# Designing a nanobody against a DUF503 protein

How does a binder grip a surface that mixes acidic side chains, hydrophobic patches and exposed backbone? This helix-and-strand site on a DUF503 domain-containing protein from Bacillota poses that problem: covering its nonpolar groups risks stripping water from the polar ones nearby.

The target sequence is: MYIVYGKIELFLPYCGSLKEKRKVVNSIVDRVRKRFNISIAEAGYHDLWQRTVLGFAAVADGEKKAEMVASVIQETVEGSDDPLEIIAWDVEIVPYHD

The starting nanobody is: QVQLQESGGGLVQPGGSLRLSCAASGFSIRFNIMSWVRQAPGEGREWVSDIQGSKGKTYYADSVKGRFTIARDNVKNTLYLLMDSLKSDDTAVYYCARRINLDKENPLFKYWGQGTQVTVSS

Folding the sequences together gives this model.
């Protein structure tokens, strides 16, 4: 059994309100959740228009599955239709047994 | 256990070349920001280069731009630094590191290797 977890910090240069930020954040979160049974949510900068931290965690039954989860999150953020910049990126894939 | 093991350092004449390697275990370099950082004798650590993202986007310090090339092999889980046109100012211990942010002024690193010595001597 593997655990995949991490956080991603983003800069959203064209968001001019919390409403616009939440739309961008929800779009990313919803696309990831449709692919996997995963915990993913905004974990920081809730009151800033142009900054967010997304935290995530999932359980995978194998290392290959855990890597697929990490790849999908990475590709979803990198392929966003909304302009964004990745400021920070930290992803762990760890075995969990016993 | 996370481990980063550098190799390929040595003594080289000015204008020479070296290839540094960093074998990573305990995590996948493809999903993380990987860096080279150097420390000259009696000085603080100086960021050299980063590689990140699914397409392997690279960044370089101005002092090494055009002379150094960062690369990675995601299958072997190994990071490289190709160093060309070496100068005496490049003499340092070179560390492989896992970086967690892209802020140039306040870089944060999660894991460090033991370092490999590069000496450029006339």

All structures and binding changes here are computed predictions, not measurements. Numbering runs sequentially along each chain, with no antibody scheme, and every edit is in the binder.

1. What does N32Y do in CDR1, where the asparagine hydrogen-bonds to the backbone of target V91? It brings a large predicted loss. The binder can no longer be placed reliably, so the cause is uncertain, though giving up that hydrogen bond may contribute.

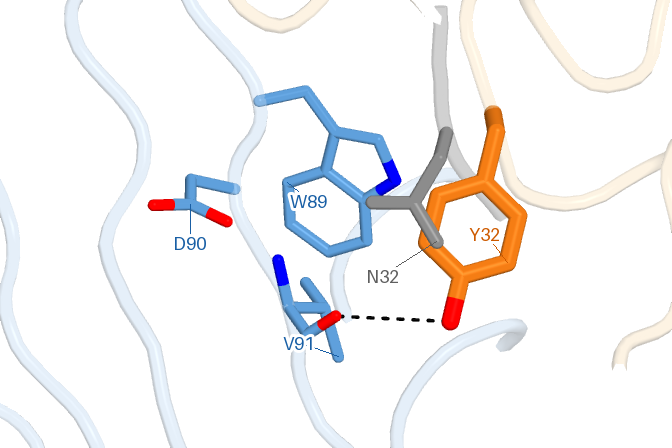
N32Y is shown with the old side chain in gray, the new one in orange, and target W89, D90 and V91 in blue. Each close-up shows one of several predicted models, with close polar atoms joined by dashes; the text counts only contacts that most of the models share.

2. In CDR3, I100 pairs backbone to backbone with target W89 and rests against D90, so how does I100V fare? Computed binding is essentially unchanged, and isoleucine stays. Valine makes the same contacts, suggesting that the extra carbon adds little.

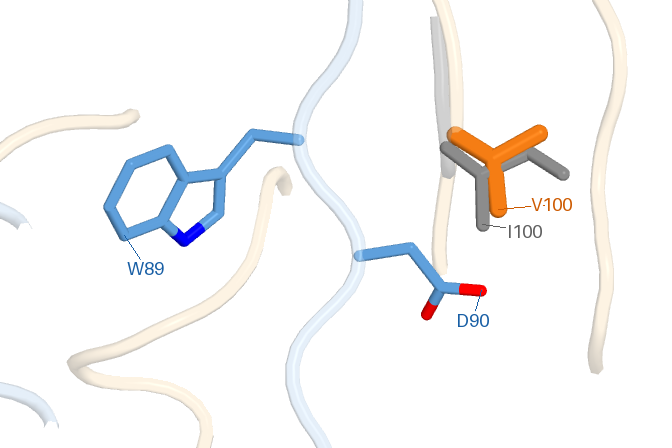
I100V appears beside target W89 and D90.

3. What about K110H, at a CDR3 lysine that forms salt bridges with target D90 and E92? The calculation strongly disfavors it. No dependable binding geometry emerges, plausibly because histidine is shorter and mostly uncharged, a poor match for these acids.

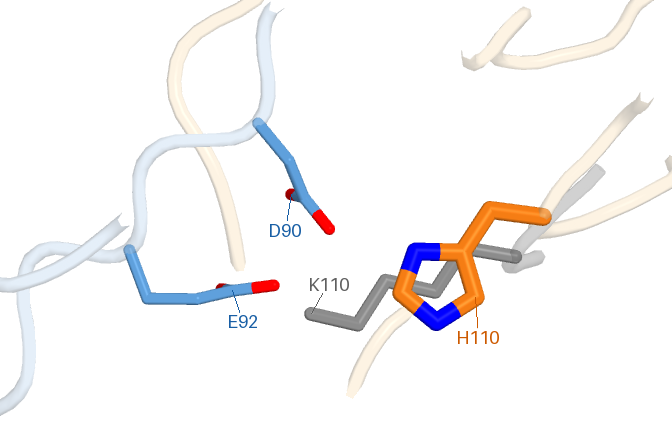
K110H is drawn with target D90 and E92.

4. How does I100E change things, at the isoleucine touching target W89 and D90? Computed binding drops sharply. The modelled complex becomes uncertain, and repulsion between the glutamate and target D90 is a likely cause.

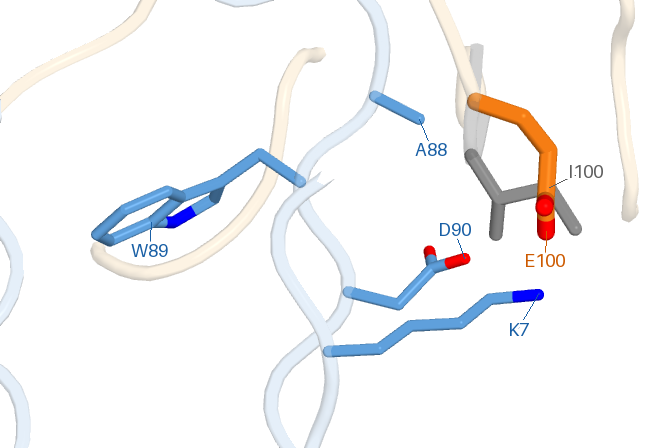
I100E is shown with target K7, A88, W89 and D90.

5. What follows from S54T in CDR2, where serine hydrogen-bonds to target E78 through backbone and side chain? The edit is expected to hurt, leaving the starting sequence as the best design so far. Threonine lies against target S71 and Q74 but loses the bonds to E78, perhaps because its methyl group disturbs their geometry.

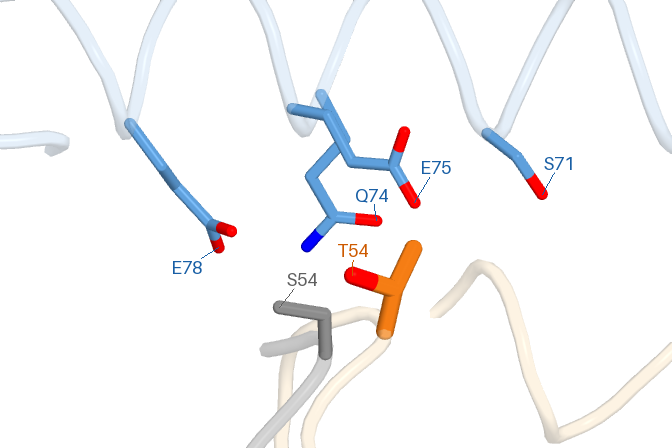
S54T appears with target S71, Q74, E75 and E78.

6. What happens when N32Y joins Q52F, replacing the asparagine bonded to target V91 and a CDR2 glutamine with no lasting contact? The pair gives a predicted gain and is carried forward. Y32 rests on target V91, and F52 covers target I86 and W89. Binder S28 gains a hydrogen bond to target E67, while binder R30 and F31 shed some contacts. Since N32Y alone is disfavored, F52 appears to rescue it, probably by burying hydrophobic surface.

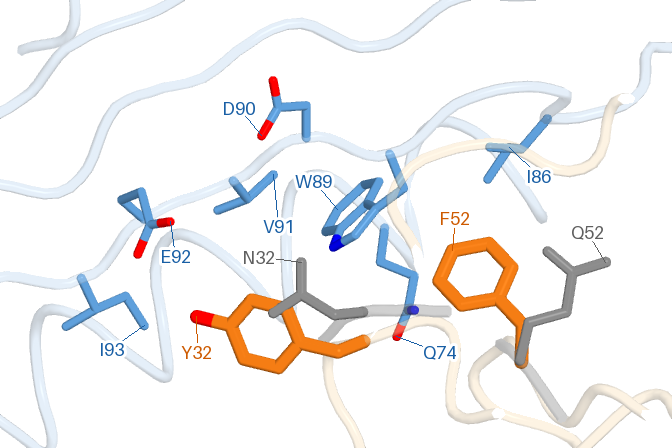
N32Y and Q52F are shown with target residues including I86, W89 and V91.

7. How do F52W and I100R fare together, given that F52 covers target I86 and W89 and I100 meets target W89 and D90? Computed binding goes down. W52 additionally reaches target Q74 and E78, and R100 forms a salt bridge to target D90 while binder K110 loses its own. The arginine may merely displace an existing partner, but neither edit can be singled out.

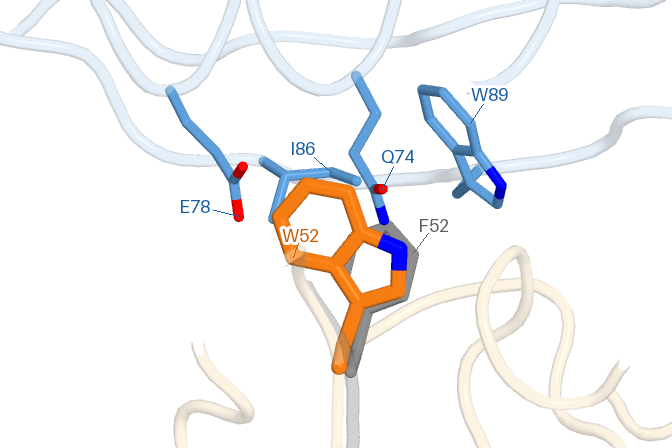
F52W is drawn with target Q74, E78, I86 and W89.

8. What does F52S do, replacing the ring that lies on target I86 and W89? The predicted loss is large. The binder has no trustworthy placement, consistent with a small polar side chain leaving that hydrophobic patch uncovered.

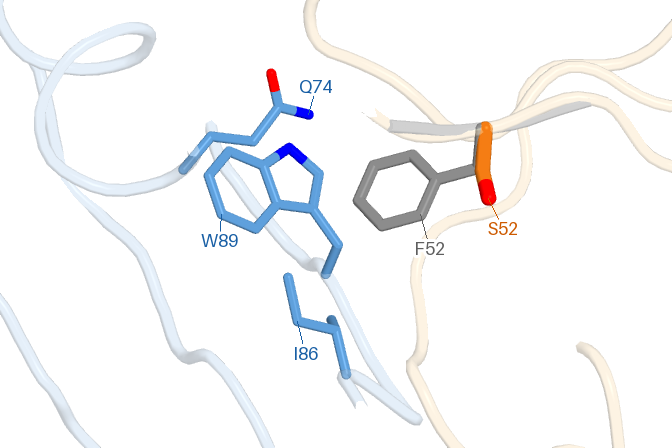
F52S is overlaid on the earlier design's pose, with target Q74, I86 and W89.

9. F31 touches target E67 and S71 and bonds through its backbone to W89, while Y32 rests on target V91, so what comes of F31R with Y32V? This variant is strongly disfavored by the calculation. R31 makes a salt bridge to target E67 and binder R98 gains bonds to target D90 and V91, but V32 only grazes the target. Lost aromatic packing may outweigh the new polar contacts, though either edit could be responsible.

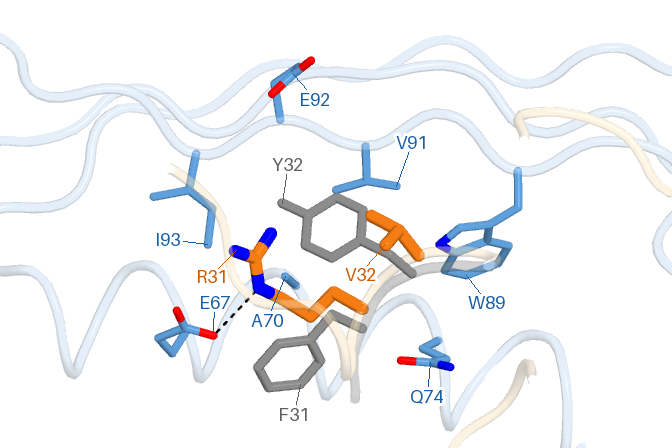
F31R and Y32V appear with target residues including E67, W89 and V91.

10. What results from S28R with R98S, where S28 hydrogen-bonds to target E67 and R98, in CDR3, forms a salt bridge with target E92? Computed binding goes up, making this the best design so far. R28 only brushes target E63 and E67, and S98 makes no persistent contact. Binder F31 adds packing against target A70 and I93, and binder Y32 trades target V91 for a hydrogen bond to E92. These contacts do not clearly explain the gain, although R28 may feel a longer-range attraction to the acidic helix.

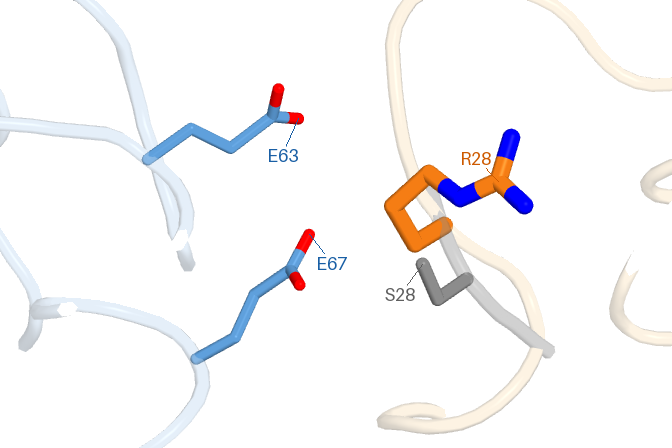
S28R is shown with target E63 and E67.

11. What about F31I, now that the phenylalanine lies against target E67, A70, S71 and I93? It is expected to help, and it is kept. I31 packs against target E67 and S71, with backbone hydrogen bonds to Q74 and W89. Binder R28 settles against target E67, binder R30 gains a salt bridge to target E75, and binder Y32 shifts from target E92 and I93 back to V91. The smaller side chain may let the whole loop sit more comfortably.

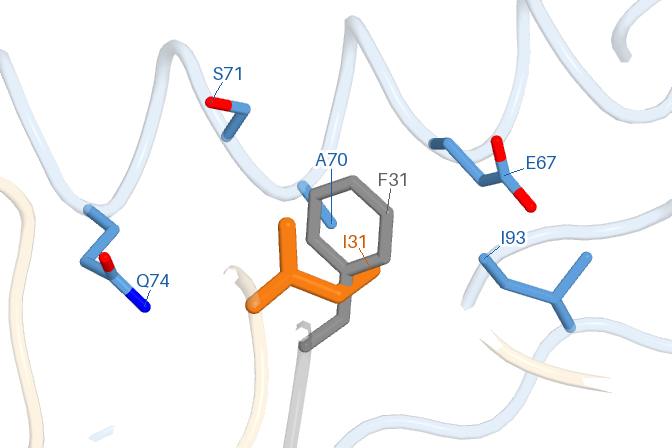
F31I is drawn with target E67, A70, S71, Q74 and I93.

12. How does F52K fare, where the ring now touches target Q74, I86 and W89? Computed binding falls steeply. K52 hydrogen-bonds to the backbone of target I86, but the ring's packing is gone, as is binder R30's salt bridge to target E75. As with serine, a polar replacement seems ill suited to this patch.

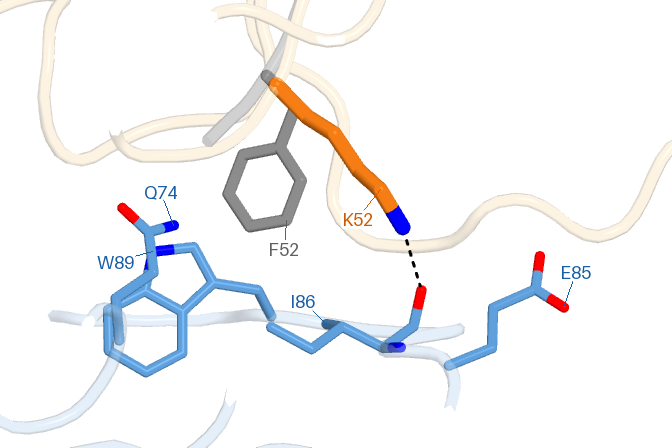
F52K appears with target Q74, E85, I86 and W89.

13. What does S98R do, at a serine with no regular target partner? The calculation favors it, and it joins the best design so far. The restored arginine again forms a salt bridge with target E92, the likely source of the gain, while binder F52 loses touch with target Q74. This suggests that variant 10 improves despite R98S, although position 31 differs there.

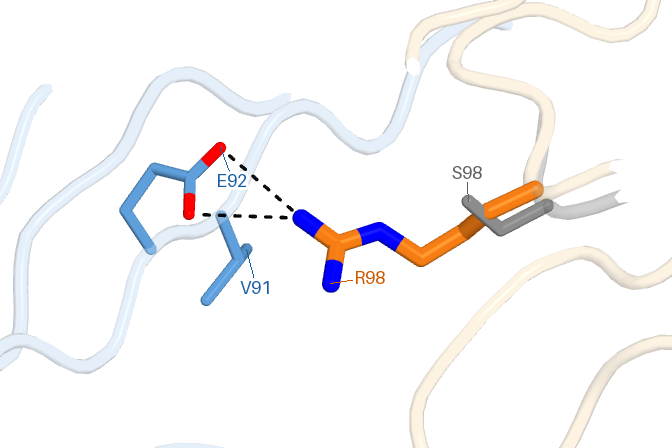
S98R is shown beside target V91 and E92.

14. R30 bonds to target Q74 and E75, and I31 touches target S71 and bonds through its backbone to W89, so what follows from R30S with I31Y? The result is a large predicted loss. S30 scarcely reaches target Q74, Y31 adds contact with target E67, and binder K110 loses its packing against target E92. The missing salt bridge to target E75, the bulkier residue at 31, or both could be responsible.

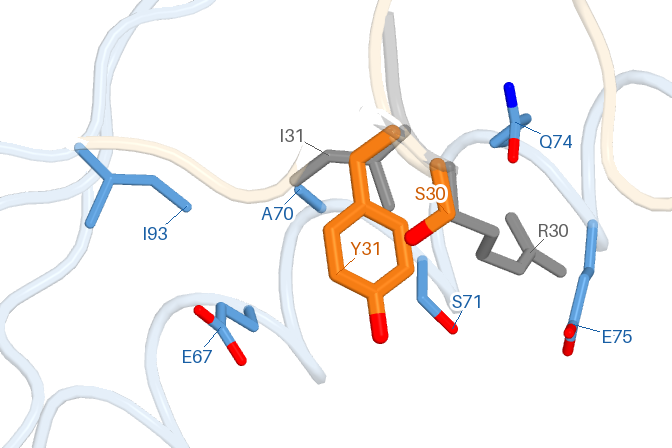
R30S and I31Y are drawn with target residues including E67, S71, Q74 and E75.

15. What does I100W do, where isoleucine still pairs with target W89 and leans on D90? It is expected to hurt. Tryptophan keeps those contacts, but packing is lost between binder N101 and target A88, and between binder K110 and target E92. Its bulk may unsettle the rest of CDR3.

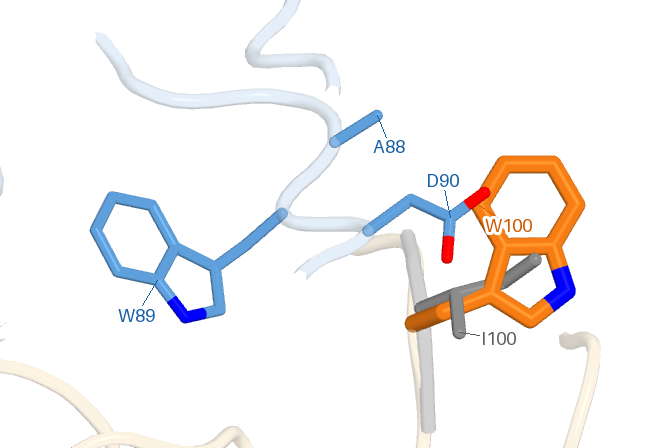
I100W appears with target A88, W89 and D90.

16. How does I31Y fare with D103P, given that I31 meets target S71 and W89 and D103, in CDR3, just skims target I87? Computed binding goes far down. Y31 again adds contact with target E67, and P103 has no stable contact, which does little to explain the loss. The edit shared with variant 14 casts suspicion on tyrosine, but proline could also distort CDR3.

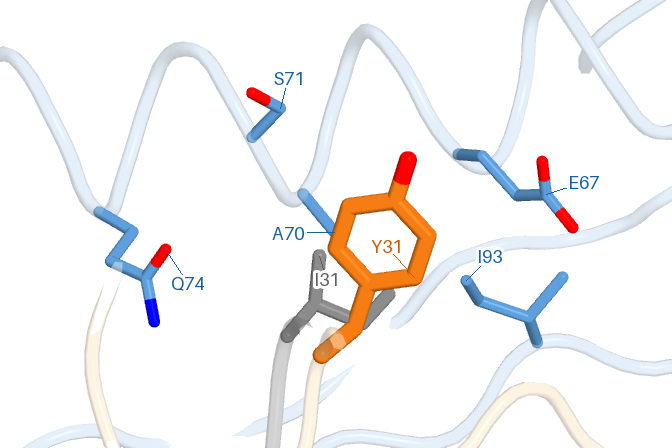
I31Y is shown with target E67, A70, S71, Q74 and I93.

The best design overall is variant 13, which carries S28R, F31I, N32Y and Q52F. It has a confidently modelled interface and a large predicted gain over the start.

Its sequence is: QVQLQESGGGLVQPGGSLRLSCAASGFRIRIYIMSWVRQAPGEGREWVSDIFGSKGKTYYADSVKGRFTIARDNVKNTLYLLMDSLKSDDTAVYYCARRINLDKENPLFKYWGQGTQVTVSS

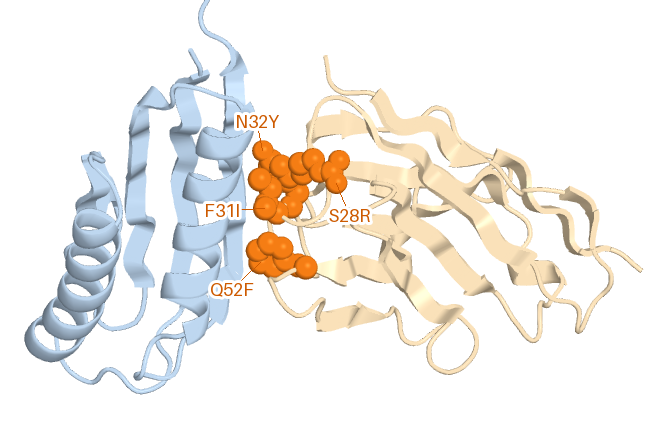
The whole final complex shows the target in pale blue, the binder in pale orange, and the side chains that differ from the start as orange spheres.

What does this target want from a binder? Along the target's strand, the predictions favor backbone pairing, from binder I100 and L102 to target W89 and I87, supported by long, positive side chains at binder 98 and 110 facing the acidic stretch at target D90 and E92. They also favor phenylalanine at binder 52 over target I86 and W89, with binder I33 sharing that patch and, alongside F52, binder Y32 on target V91.

Along the helix, the favored binder has arginine at 28 and 30 near target E67 and E75, a compact isoleucine at 31, and serine at 54 bonded to target E78.

The predictions argue against serine or lysine at binder 52, threonine at 54, histidine at 110 and, less certainly, tyrosine at 31. At binder 100 they favor isoleucine or valine over an acid or a bulky ring. Added contacts alone are a poor guide, since several disfavored variants gain them while weakening interactions already in place.